Researcher: The target is a papain-family (peptidase C1A) protein domain: VAITFCLPNGTCHYNPATRAATCSKFVELPYADEAALKDAVANIGPVSVAIDAKQPSFFLYRSGVYDDPRCTGDTNHAVLAIGYGTLDGKDFWLVKNSWGEYFGDKGYIRMSRNKGNHCGIASYGSYPQI

The starting binder is a nanobody: QVQLQESGGGLVQAGGSLRLSCAASGSTLSNYYVGWYRQAPGKEREQVAGITSDGLTAYADSVKGRFTISRDNDTVYLQMNSLKPEDTAVYYCAAIYSPGGSLYGSPLYWGQGTQVTVSS

Modelled complex:
Amino acid sequence: VAITFCLPNGTCHYNPATRAATCSKFVELPYADEAALKDAVANIGPVSVAIDAKQPSFFLYRSGVYDDPRCTGDTNHAVLAIGYGTLDGKDFWLVKNSWGEYFGDKGYIRMSRNKGNHCGIASYGSYPQI
Amino acid sequence: QVQLQESGGGLVQAGGSLRLSCAASGSTLSNYYVGWYRQAPGKEREQVAGITSDGLTAYADSVKGRFTISRDNDTVYLQMNSLKPEDTAVYYCAAIYSPGGSLYGSPLYWGQGTQVTVSS
């Protein structure tokens, strides 16, 4: 499933797989509200989110819950929040990245949840409304 | 589209060194995040080192202190010292266009790979 996401600076990102889909509008979640993001992921489905993915540790992720204190709210990459959970006492977002199966854990990364909007993940969430 | 080419692989004795290079055809890598990945037979491909467009680096624990990733405008290098037989793998470079650190809309590009074989 692919999501169209427009950045605050007016730049829009399309996944090629979504070009056949028609979307007349989308719902923007409240800024930096992880509880609202959780509700959307649970009740609506996958949510397009923006994150800070430029820390080199992000590219090296293999397993566990990603938590890098250098991560910022200056988002630079659009991904899909598809779930959430807890691993070894650490809350996480299950995130699908767009870099294929060799990134992370078979194309996924578990990113810290409920830890101060880590990497800006809840800052610019949106999903299509049909 | 960018096409990546690795070079510098080969056969080396344990304890030895190799220097891998990654270059893009028809372009420079100056605005790219570049990572080195490796895949040993029967194993999953894993990233061992990465360097951002502005020079920040990170390494997998298995190679820290032995491998050094570096860059100039045209080429990204992986200096591999104190090589061990377990470093035997096909090494791939992978790159993402990231001007100013932005990754929006950029796919991950892969090279063809270069074989590194470390004999005991």

Where do they meet?

Modeller: The nanobody covers a hydrophobic patch formed by target Pro56, Phe59, Leu60 and Trp99, and its CDR3 loop runs along target Thr75 to Ala78. Its framework reaches target Arg62, Tyr102 and Lys106. All structures and binding effects here are predictions, not measurements. Numbering is sequential along each chain rather than by an antibody scheme, and residues are the binder's unless marked as the target's.

Researcher: What do Ser102Met and Tyr104Gly do in CDR3?

Modeller: Ser102 grazes target Asn76, while Tyr104 lies along target Thr75 to Ala78 and pairs backbones with target Asn76. The variant is predicted to bind far worse than the start. No reliable pose emerges, though glycine may loosen the loop.

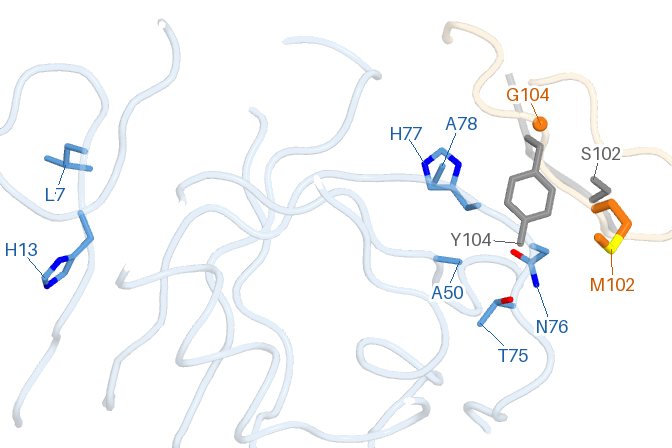
Tyr104Gly and Ser102Met near target Thr75 to Ala78, with old side chains gray, new ones orange and target residues blue. Only one of the repeated predictions is pictured each time, with dashes for its possible hydrogen bonds; the text follows the consensus of the predictions, so the two can differ.

Researcher: And Leu103Phe with Leu108Val, in the same loop?

Modeller: Leu103 sits against target Ala53, Phe59, His77 and Trp99, the last of which Leu108 also touches. The pair comes out ahead in the prediction and becomes the running best. Both new residues keep those partners, although Tyr104 loses its backbone hydrogen bond. Phenylalanine may suit the aromatic surroundings, but either mutation could be responsible.

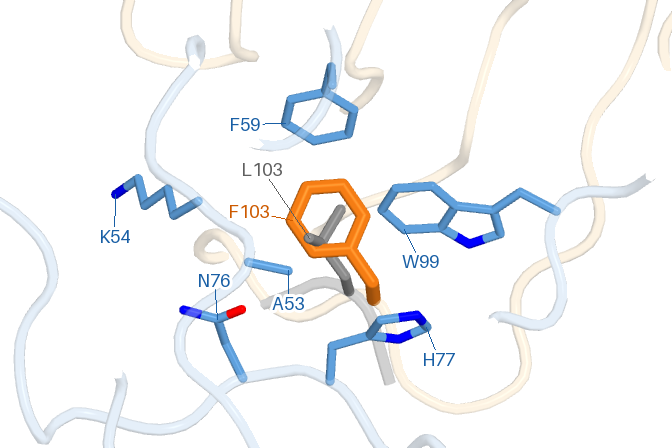
Leu103Phe among target Ala53, Phe59, His77 and Trp99.

Researcher: What about Tyr104Arg?

Modeller: Tyr104 now rests on target Asn76, His77 and Ala78. Predicted binding is about the same, so tyrosine stays. Arginine finds no lasting contact, suggesting that the ring's packing is dispensable in this design.

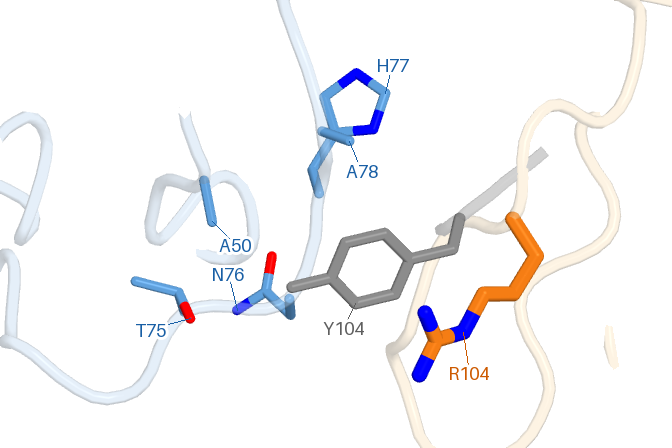
Tyr104Arg beside target Thr75 to Ala78.

Researcher: How do Ile96Phe and Gly101Asp fare in CDR3?

Modeller: Ile96 touches target Trp99, and Gly101 skims target Lys54 and Asn76. The predicted effect is strongly negative. The binder cannot be placed reliably, so crowding by either larger side chain is only a guess.

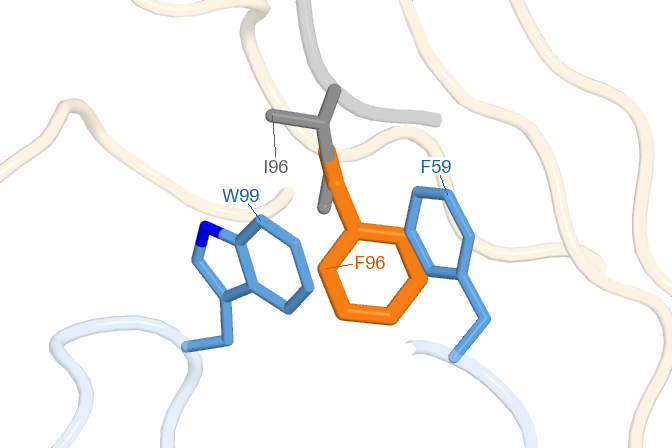
Ile96Phe near target Phe59 and Trp99.

Researcher: What happens with Thr52Phe in CDR2?

Modeller: Thr52 only just reaches target Lys54 and Pro56. This variant is predicted to bind better and is carried forward. The ring lies against both and against target Phe59, probably covering surface that threonine leaves open. Gly101 and Tyr104 also gain hydrogen bonds, to target Asn76 and Thr75 respectively.

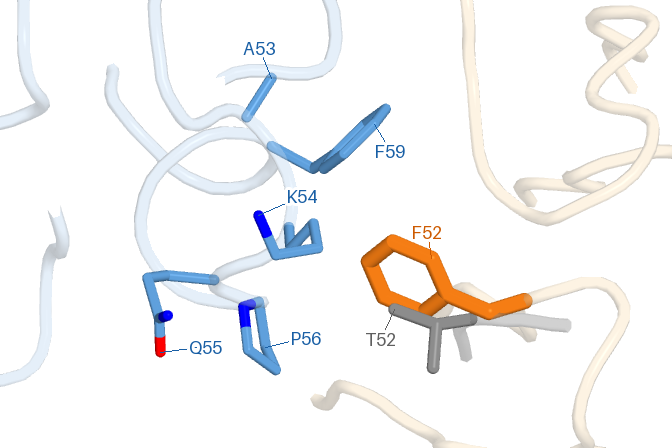
Thr52Phe beside target Lys54, Pro56 and Phe59.

Researcher: And Ser102Trp, back in CDR3?

Modeller: The serine has only a light contact with target Asn76. Tryptophan comes out behind the running best in the prediction. It packs against that asparagine, but Tyr104 loses its hydrogen bond to target Thr75 and its contact with target His77, so the bulk seems to disturb a neighbour.

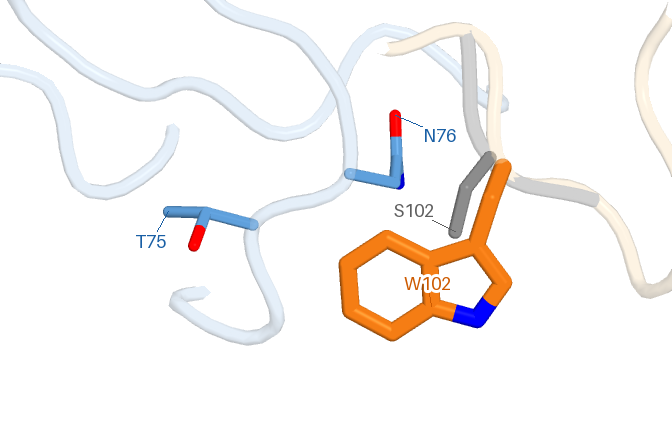
Ser102Trp near target Thr75 and Asn76.

Researcher: What does Tyr59Phe do in CDR2?

Modeller: The binder's Tyr59 brushes target Leu60. The predicted effect is positive, making this the running best. The ring still hardly touches the target, but framework Tyr37 now meets target Tyr102, and Gln47 hydrogen-bonds to the backbone of target Phe59. The benefit of removing the hydroxyl may be indirect.

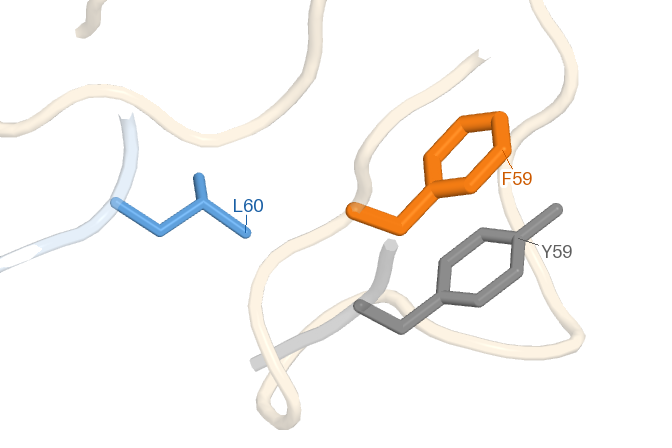
Tyr59Phe beside target Leu60.

Researcher: Suppose Tyr33Glu in CDR1 is paired with Gly101Asp?

Modeller: Tyr33 leans on target Phe59, and the Gly101 backbone bonds to target Asn76. The variant falls far behind in the prediction. Glu33 forms a salt bridge with target Lys54, but Asp101 has no stable partner and the pose shifts. Binder Phe103 loses target Phe59 and its backbone bond to target Asn76. The new charge pair apparently cannot make up for those losses.

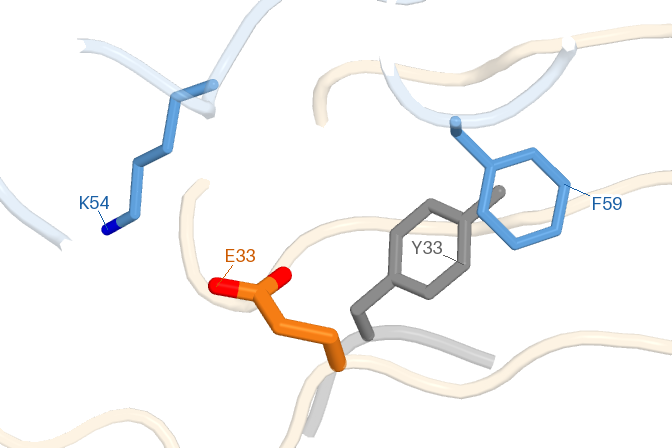
Tyr33Glu near target Lys54 and Phe59.

Researcher: What about Phe52Trp?

Modeller: Phe52 spans target Lys54, Pro56 and Phe59. With tryptophan, the design is predicted to bind worse. The ring loses target Lys54, and the recently gained Tyr37 and Gln47 contacts disappear. It may be too large to sit as phenylalanine does.

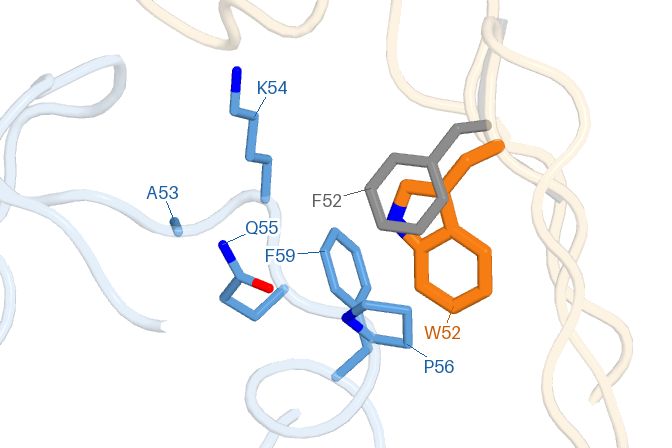
Phe52Trp beside target Lys54, Pro56 and Phe59.

Researcher: And Ala58Gly in CDR2 with Pro107Arg in CDR3?

Modeller: Ala58 contacts target Pro56 and Leu60, while Pro107 has no regular partner. The prediction puts this pair ahead, and both join the running best. Neither new residue makes much contact, but Phe52 adds target Gln55 and Asp54 forms a salt bridge with target Lys54, while Gln47 and Gly101 lose hydrogen bonds. CDR2 may settle closer without the methyl group, though the two mutations' effects cannot be separated.

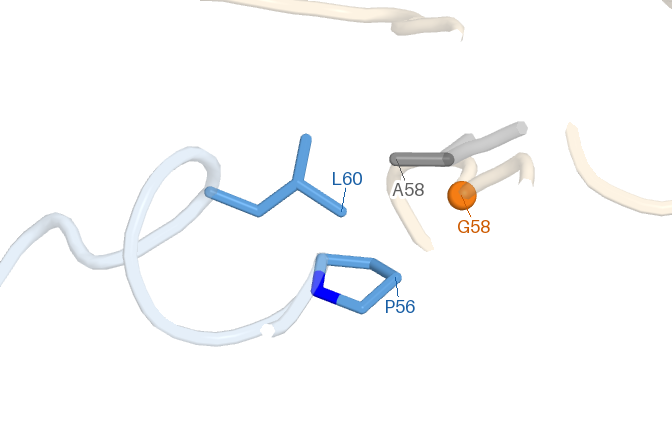
Ala58Gly near target Pro56 and Leu60.

Researcher: What comes of Phe52Ala with Phe103Leu?

Modeller: Phe52 covers target Lys54 to Pro56 and target Phe59. Binder Phe103 touches target Lys54, Phe59, His77 and Trp99. The variant is predicted to bind far worse. Leu103 keeps most of those partners and the backbone bonds, whereas Ala52 loses contact and the Asp54 salt bridge goes. That points toward position 52 without isolating it.

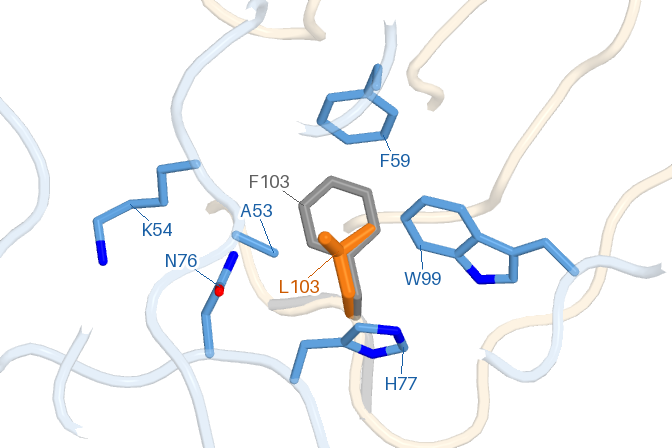
Phe103Leu among target Lys54, Phe59, His77 and Trp99.

Researcher: And Phe52Thr with Phe103Leu, restoring both starting residues?

Modeller: The same two rings are replaced, each touching target Lys54 and Phe59 among others. Again the predicted effect is strongly negative. Thr52 merely grazes its patch and the Asp54 salt bridge is lost, while Leu103 stays well packed. Threonine probably cannot cover enough surface.

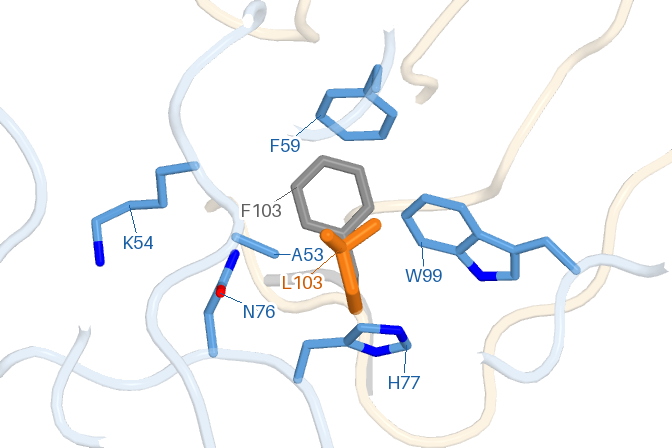
Phe103Leu near target Ala53, Phe59, Asn76 and Trp99.

Researcher: What if Phe103Leu comes with Gly58Leu?

Modeller: Gly58 lies just within reach of target Pro56 and Leu60, and binder Phe103 occupies its aromatic niche. This combination comes out far behind in the prediction, with no dependable pose. Since Leu103 fits in other variants, crowding at position 58 is the likelier cause.

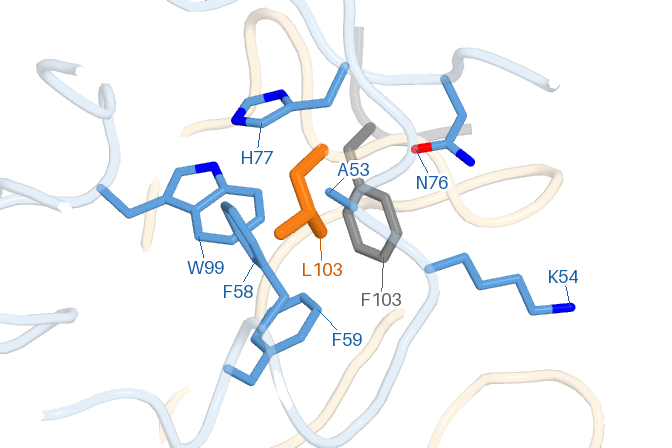
Phe103Leu, laid onto the earlier design's pose, near target Phe59, His77 and Trp99.

Researcher: How about Tyr33Phe and Tyr104Trp?

Modeller: Tyr33 rests on target Phe59. Tyr104 follows target Thr75 to Ala78, hydrogen-bonding to target Thr75 and Asn76. The pair is predicted to bind worse. Phe33 keeps its contact and Trp104 adds target Ala50, but those hydrogen bonds vanish and Phe52 loses target Phe59. The extra ring surface may not repay these losses, though neither mutation is isolated.

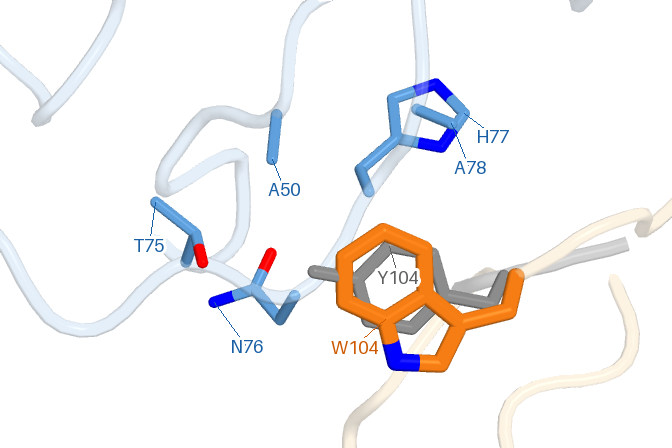
Tyr104Trp beside target Ala50 and Thr75 to Ala78.

Researcher: What does Thr57Val do in CDR2?

Modeller: Thr57 has a glancing contact with target Pro56. The prediction is essentially level, and threonine stays. Valine is just as peripheral, so polarity here probably matters little.

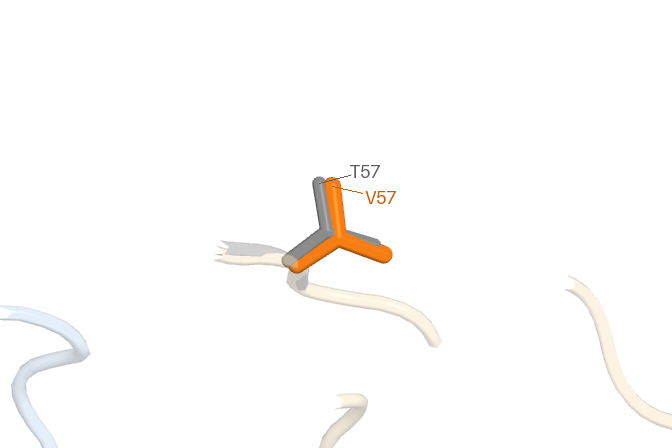
Thr57Val, with no target residue close enough to be drawn.

Researcher: And Ser106Phe in CDR3?

Modeller: Ser106 hydrogen-bonds to target Trp99. The predicted effect is large and negative, and no trustworthy pose results. Phenylalanine lacks the hydroxyl and probably needs more room than is available.

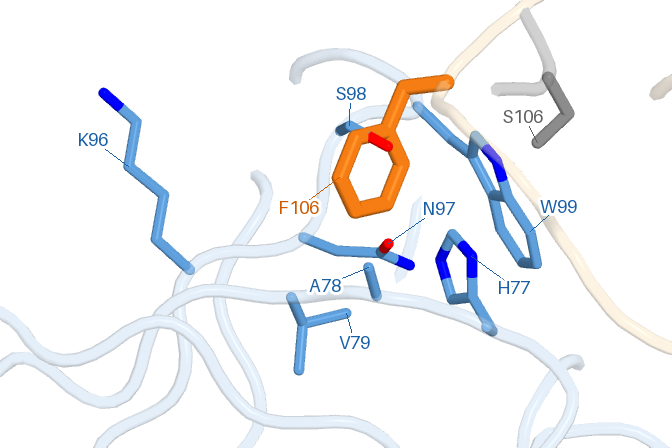
Ser106Phe, laid onto the earlier design's pose, near target His77, Ser98 and Trp99.

Researcher: What about Phe52Ile?

Modeller: The ring lies across target Lys54, Gln55, Pro56 and Phe59. Isoleucine comes out far behind in the prediction. It retains only target Lys54 and Phe59, and Tyr104 loses some of its hold on target Thr75. Hydrophobicity alone seems insufficient without the ring's flat shape and reach.

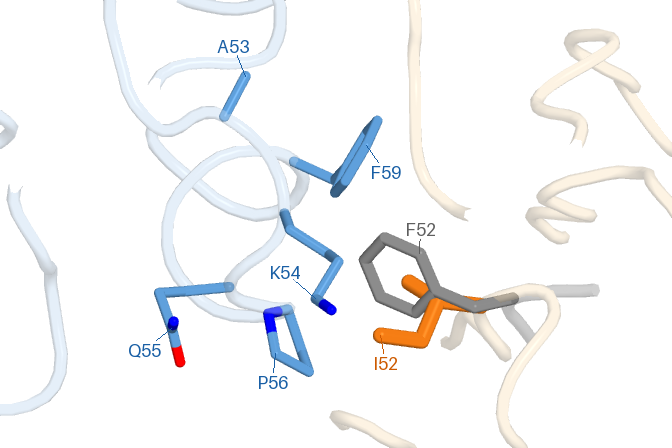
Phe52Ile beside target Lys54, Gln55, Pro56 and Phe59.

Researcher: Which design is best overall?

Modeller: The one carrying Thr52Phe, Ala58Gly, Tyr59Phe, Leu103Phe, Pro107Arg and Leu108Val. Its interface is confidently modelled, and it is predicted to bind far better than the start. Its sequence is: QVQLQESGGGLVQAGGSLRLSCAASGSTLSNYYVGWYRQAPGKEREQVAGIFSDGLTGFADSVKGRFTISRDNDTVYLQMNSLKPEDTAVYYCAAIYSPGGSFYGSRVYWGQGTQVTVSS

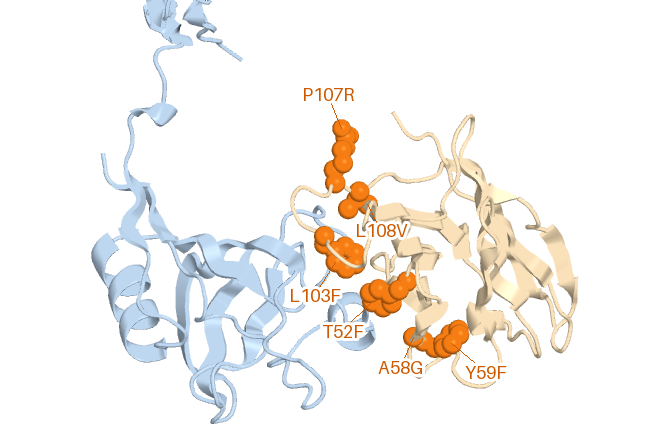
The whole final complex, target pale blue and binder pale orange, with side chains that differ from the start as orange spheres.

Researcher: So what does this target want from a binder?

Modeller: The predictions favor aromatic packing around target Phe59, supplied by binder Tyr33, Phe52 and Phe103. Position 52 is the clearest case, with phenylalanine ahead of threonine, isoleucine and tryptophan. They also favor phenylalanine over tyrosine at binder position 59. The support for Phe103, Val108, Gly58 and Arg107 comes only from paired mutations.

In the favored design, CDR3 pairs its backbone with target Asn76, Tyr104 hydrogen-bonds to target Thr75, and the small, polar Ser106 bonds to target Trp99, although arginine is tolerated at 104 in an earlier design. Glu44, Glu46 and Asp54 pair with target Lys106, Arg62 and Lys54 respectively.

The predictions argue against bulky rings at 102 and 106. Less certainly, because the mutations come in pairs, they also argue against bulk at 58 or 96, acidic residues at 33 or 101, and glycine or tryptophan at 104.